# Tuning a minibinder against a PemK/MazF family toxin

The target is a bacterial PemK/MazF family toxin from a type II toxin-antitoxin system, and the binder is a helical miniprotein of 78 residues.

Target sequence: MPAKPRRGEVVLVPFPFADLTATKVRPALILSSALYHRTEPDLIVAAITSHVNAHQGPTDYLLQEWQQAGLVAPSLVKVSLATLEPGLVRHRLGHLAARDLREVERKLKLALEL

Starting binder: HNYPPAKVRRVRRLSREANEATAAGDEDRLHAAFRGLVAVLPNDPPAVVRRAARAYRDRGTDSEGFRLLYVADVQFVD

Predicted starting complex, target first:
Amino acid sequence: MPAKPRRGEVVLVPFPFADLTATKVRPALILSSALYHRTEPDLIVAAITSHVNAHQGPTDYLLQEWQQAGLVAPSLVKVSLATLEPGLVRHRLGHLAARDLREVERKLKLALEL
Amino acid sequence: HNYPPAKVRRVRRLSREANEATAAGDEDRLHAAFRGLVAVLPNDPPAVVRRAARAYRDRGTDSEGFRLLYVADVQFVD
Repeated sequence: MPAKPRRGEVVLVPFPFADLTATKVRPALILSSALYHRTEPDLIVAAITSHVNAHQGPTDYLLQEWQQAGLVAPSLVKVSLATLEPGLVRHRLGHLAARDLREVERKLKLALEL
Repeated sequence: HNYPPAKVRRVRRLSREANEATAAGDEDRLHAAFRGLVAVLPNDPPAVVRRAARAYRDRGTDSEGFRLLYVADVQFVD
């Protein structure tokens, strides 16, 4: 039985964020904690996009080590969050470098005023 | 990089087919889309695409097929 993806992992999922009627696979970052995974059935994820030249808002984060994460182009994490049934994960690409994950956490705190 | 428009359109159609097959739970249709994606690759594709295609041909899993779809989308459709 494959283990659930953990916080910091990068996965491919079958839907655009904010639209549950997915039309293609896209990378997403697992944000949910081990505690959340023990107590809830879902994953919490953030969107990842390779459209890095589009308007970058103050809560977006350009990954420094995108290759280490298993991504195939320079990529941006957006604080565009969704819950996701674990069975919808199509592929596990890799894991963010610790420094990249810390910066995403900072952007998330900024976006949520925490 | 720019690829011929006809090739980009093929990749987009196969991506839509794969997503529709997944939504329908249709494994045969899904893998037909993945095989179609392998078939439309250029003769000398970028190394990352070639490796993803080889992994899918070797293993034939949903997982490797979806990785190929992701890689092709980024490299050809972008």

The site lies mostly on the target's strands, where nonpolar L12, V25, P27 and L93 sit alongside T23, K24, R90 and H91. Nearby loops contribute residues such as H51 and V72.

Nothing here is measured: all structures and binding outcomes are computational predictions. Each variant mutates the working design, meaning the best binder so far, and is compared with it.

## 1. F66→H and L69→G

On binder helix 4, F66 packs against target V25 and R90, while L69 only grazes V25. Could F66→H with L69→G weaken the interaction?

Prediction: Yes, it likely weakens it greatly.

No reliable pose emerges. Histidine is more polar than phenylalanine, and glycine can destabilize a helix, so either mutation could be responsible.

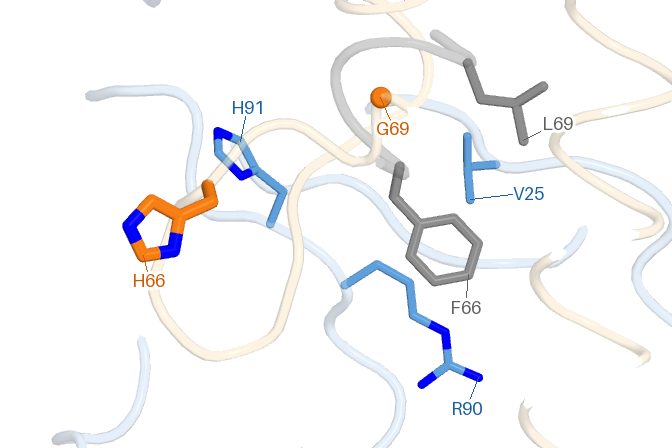
F66→H and L69→G, laid onto the earlier pose near target V25, R90 and H91, with old side chains gray, new ones orange and target residues blue. The close-ups each come from a single predicted structure, whose polar contacts are dashed; the description keeps to bonds found in a majority of the models.

## 2. Y70→R

Binder Y70, on helix 4, rests against target L12, P27, V72 and L93 and hydrogen-bonds to the V72 backbone. Hypothetically, would Y70→R make binding worse or better?

Prediction: Much worse.

The model cannot place this binder with confidence. Arginine probably pays heavily for bringing a charge into such nonpolar surroundings.

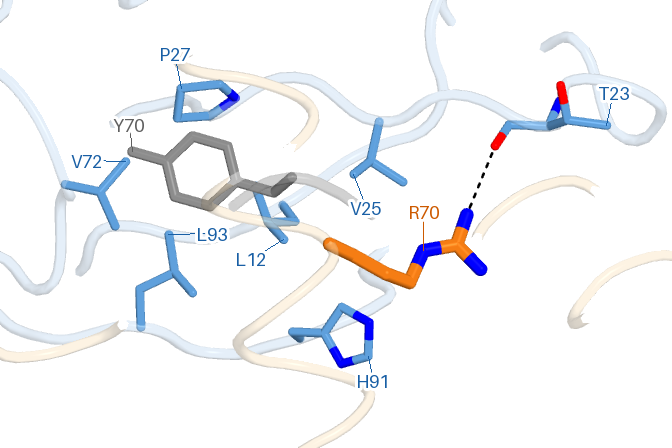
Y70→R among target L12, P27, V72 and L93.

## 3. Y70→M

Methionine is an uncharged replacement for the same tyrosine in the target's L12, P27, V72 and L93 pocket. Is Y70→M an upgrade or a downgrade?

Prediction: A steep downgrade.

Again the pose is uncertain. Hydrophobicity alone seems insufficient, as methionine offers neither a flat ring nor a hydroxyl.

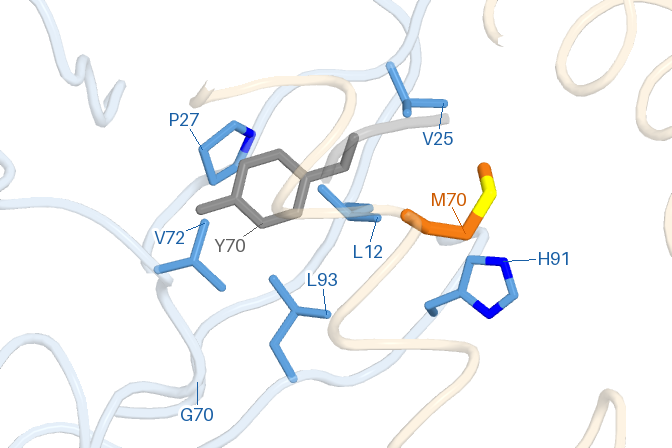
Y70→M among target L12, P27, V72 and L93.

## 4. N19→E

On binder helix 1, N19 hydrogen-bonds to the backbone of target T23 and K24. What's the binding outcome of N19→E?

Prediction: An improvement.

E19 packs against T23 and forms a salt bridge with target R90, while binder D73 gains packing on K24. A longer, acidic side chain plausibly suits this positively charged edge. E19 joins the working design.

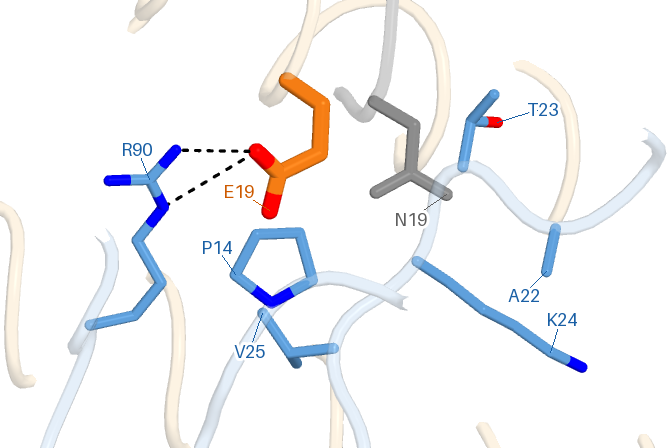
N19→E beside target T23, K24, V25 and R90.

## 5. Y70→R

With E19 in place, binder Y70 still touches target L12, P27, V72 and L93. Is the Y70→R variant now a stronger binder than the working design?

Prediction: No, far weaker.

As before, no dependable pose is found, suggesting that the gain on helix 1 cannot make up for this mismatch.

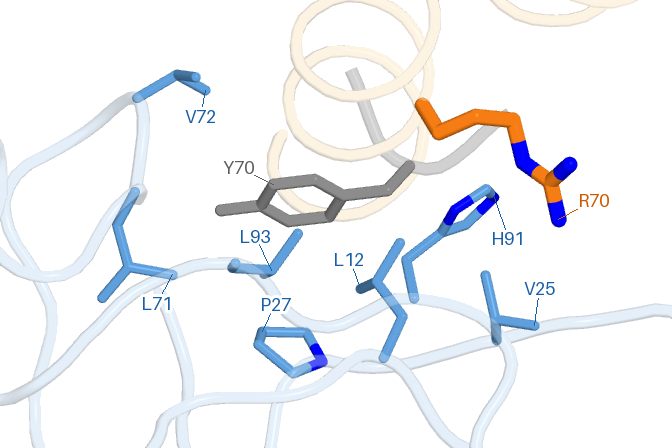
Y70→R in the E19 binder, near target L12, P27, V72 and L93.

## 6. F66→M

Binder F66 lies against target V25 and R90. Would the F66→M variant bind less well than the working design?

Prediction: Yes, far less well.

M66 touches the same residues, and packing on target K24 passes from binder D73 to E19. These contacts do not explain so large a drop, though a flexible chain may cover the surface less well than a ring.

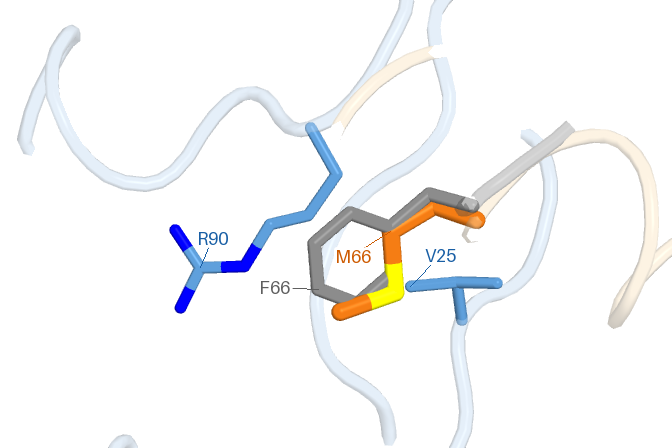
F66→M against target V25 and R90.

## 7. E19→K and S63→M

Binder E19 touches target T23 and pairs with R90, while S63, on helix 4, hydrogen-bonds to target H91 through both side chain and backbone. Could E19→K with S63→M weaken the interaction?

Prediction: Yes, it likely weakens it severely.

The binding pose becomes unreliable. Lysine may repel R90, and methionine lacks serine's hydroxyl, but their effects cannot be separated.

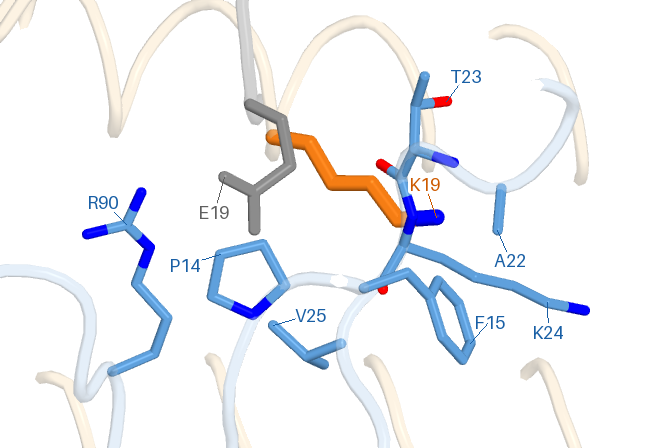
E19→K, laid onto the earlier pose near target T23, K24 and R90.

## 8. R67→Y

On binder helix 4, R67 packs against target H91. Hypothetically, would R67→Y make binding worse or better?

Prediction: Better.

Y67 contacts both H91 and L93. A neutral ring probably fits the histidine and leucine better than a charged chain does. The working design now carries E19 and Y67.

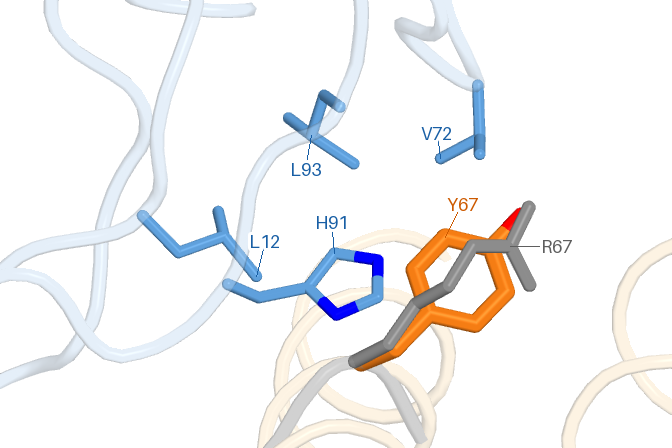
R67→Y beside target H91 and L93.

## 9. S63→D

Binder S63 makes its hydrogen bonds to target H91. Is S63→D an upgrade or a downgrade?

Prediction: A major downgrade.

D63 packs on H91 and still hydrogen-bonds to it, but the bond from the binder's backbone disappears, as does binder V48's contact with target V72. The larger, charged side chain may nudge the helix out of position, even with a positive neighbor in target R90.

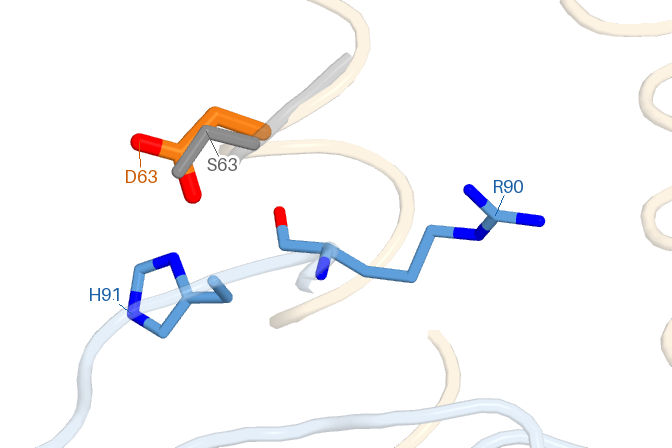
S63→D beside target R90 and H91.

## 10. Y70→F

Binder Y70 combines nonpolar packing with a hydrogen bond to the backbone of target V72. What's the binding outcome of Y70→F, which removes only the hydroxyl?

Prediction: A reduction.

F70 keeps the packing on L12, P27, V72 and L93 but loses the hydrogen bond. The drop is milder than with arginine or methionine, suggesting that ring and hydroxyl both contribute.

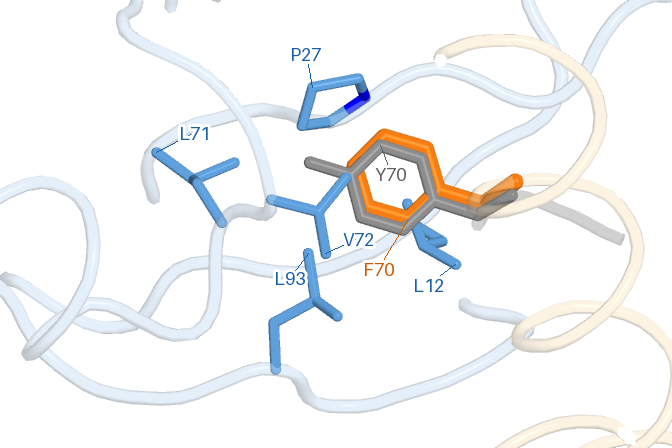
Y70→F among target L12, P27, V72 and L93.

## 11. T22→D and Q75→F

Binder T22, on helix 1, only brushes target T23 and R90, and Q75, on helix 4, hardly reaches target V72. Is the variant with T22→D and Q75→F a stronger binder than the working design?

Prediction: Yes, stronger.

D22 forms a salt bridge with R90, and F75 packs on V72, which binder Y67 now also reaches. Binder E19 shifts from target T23 to V25, packing on it and hydrogen-bonding to its backbone. Each mutation seems to match its neighbor's chemistry, but neither is tested alone. Both enter the working design.

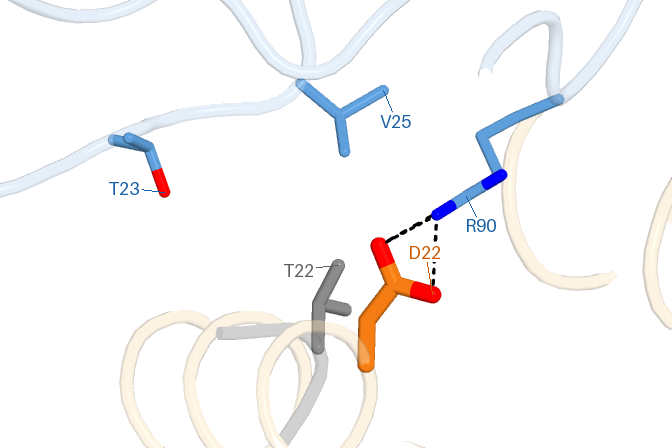
T22→D near target T23, V25 and R90.

## 12. F66→W and D78→N

Binder F66 packs on target V25 and R90, while D78, in the terminal loop, forms a salt bridge with target K24 and touches H51. Would the variant with F66→W and D78→N bind less well?

Prediction: Yes, less well.

W66 keeps the same partners, while N78 trades the salt bridge for hydrogen bonds to target S50 and H51. The bulkier ring, the lost charge or both could be the cause.

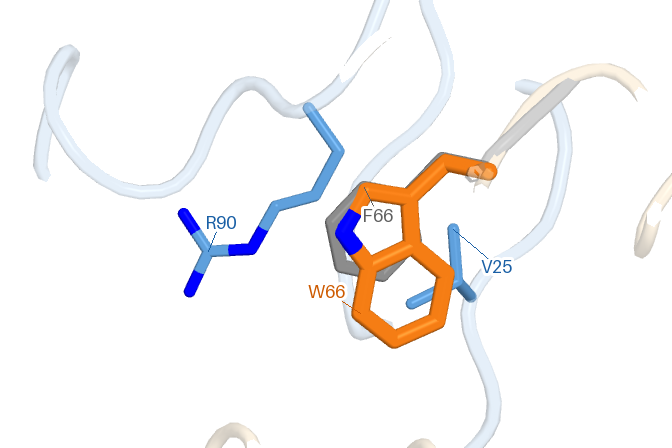
F66→W against target V25 and R90.

## 13. V74→I

On binder helix 4, V74 leans on target V72. Could V74→I weaken the interaction?

Prediction: Unlikely; it should stay similar.

I74 also packs on V72, and its extra carbon apparently adds little. The working design keeps valine.

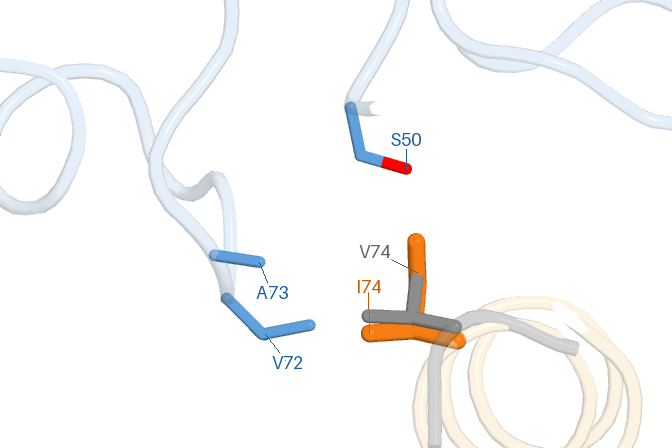
V74→I near target S50, V72 and A73.

## 14. E19→L

Binder E19 now packs on target K24 and V25 and hydrogen-bonds to the V25 backbone. Hypothetically, would E19→L make binding worse or better?

Prediction: Neither better nor worse.

L19 packs on T23 and K24. Binder L69 gains contact with V25, and D78 hydrogen-bonds to target H51, perhaps offsetting the lost bond. With binder D22 pairing with target R90, a charge at position 19 may be dispensable. The working design retains E19.

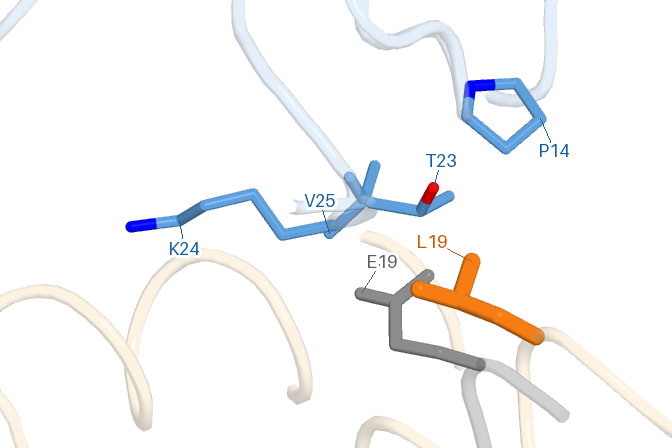
E19→L beside target T23, K24 and V25.

## 15. F66→L

Binder F66 still covers target V25 and R90. Is F66→L an upgrade or a downgrade?

Prediction: A downgrade.

L66 keeps both contacts, and binder S63 gains a hydrogen bond to the R90 backbone. However, binder E19 loses its hold on V25, and Y67 no longer reaches target V72. The phenyl ring may help seat the surrounding interface in a way leucine cannot.

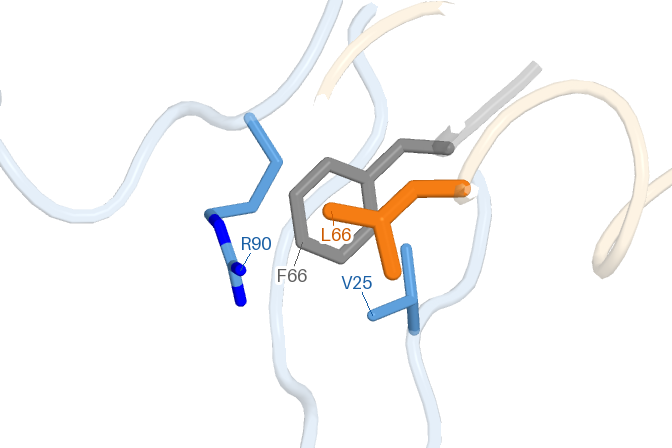
F66→L against target V25 and R90.

## 16. S63→G and Y70→Q

Binder S63 hydrogen-bonds to target H91, and Y70 fills the nonpolar pocket while bonding to the backbone of target V72. What's the binding outcome of S63→G with Y70→Q?

Prediction: A large reduction.

G63 makes only glancing contact with target R90 and H91, and Q70 packs on L12 alone. Binder E19 loses its contacts with target V25, and D73 its packing on K24. Earlier variants make losing the tyrosine a likely cause, though glycine may add to the damage.

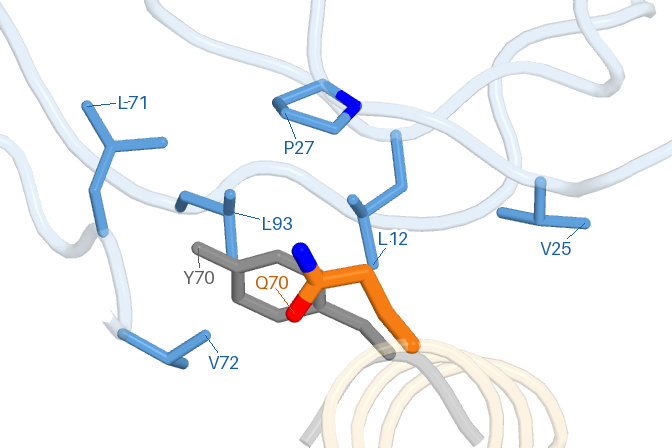
Y70→Q among target L12, P27, V72 and L93.

## 17. F66→R

Binder F66 spans nonpolar V25 and positively charged R90 on the target. Is the F66→R variant a stronger binder than the working design?

Prediction: No, much weaker.

R66 packs on R90, bringing like charges together, and both it and binder E19 lose contact with V25. Repulsion and lost nonpolar packing probably combine.

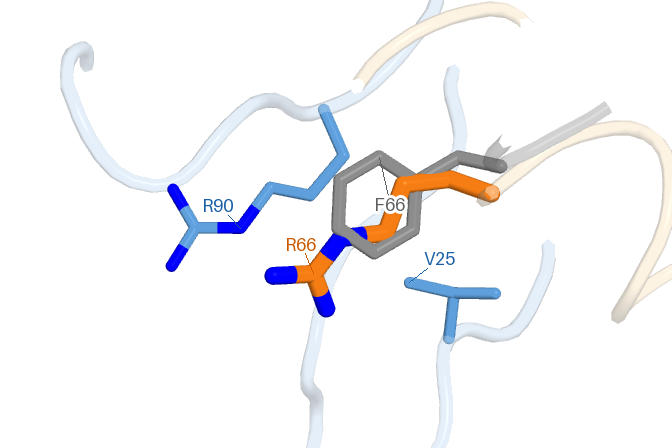
F66→R near target V25 and R90.

## What this target wants from a binder

The best design is variant 11, carrying N19→E, T22→D, R67→Y and Q75→F. Its modelled interface is confident, and it is predicted to bind far better than the starting binder.

Final binder: HNYPPAKVRRVRRLSREAEEADAAGDEDRLHAAFRGLVAVLPNDPPAVVRRAARAYRDRGTDSEGFYLLYVADVFFVD

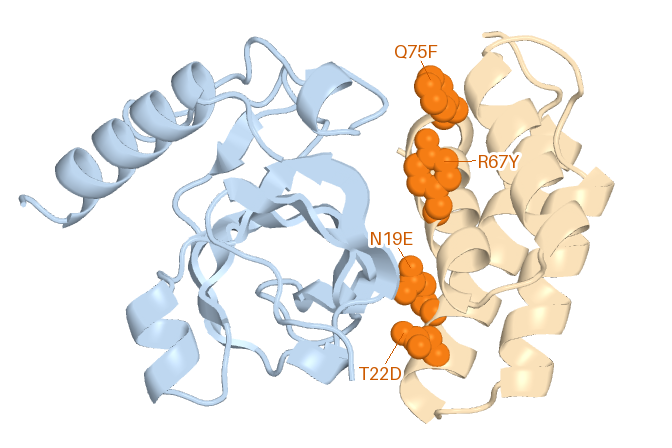
The final complex, with the target pale blue, the binder pale orange and side chains that differ from the start as orange spheres.

The predictions favor an aromatic face on binder helix 4. Position 70 wants tyrosine, with a ring for target L12, P27, V72 and L93 and a hydroxyl for the V72 backbone. Position 66 prefers phenylalanine against target V25 and R90, and position 67 does better with tyrosine than arginine beside H91 and L93. Binder V48, V74 and F75 supply nonpolar packing on target V72, with isoleucine serving equally at 74. At binder position 63, the predictions favor keeping the small serine that hydrogen-bonds to target H91.

Around this core, the favored design sets acids against the target's positive charges: binder D22 against R90, and D73 and D78 against K24. The individual worth of these acids, like that of F75, remains untested. Binder position 19 does better with glutamate than asparagine, and accepts leucine in the final design.

The predictions argue against arginine at binder positions 66 and 70, aspartate at 63, and swapping the rings of F66 or Y70 for nonaromatic chains, even hydrophobic ones that touch the same target residues.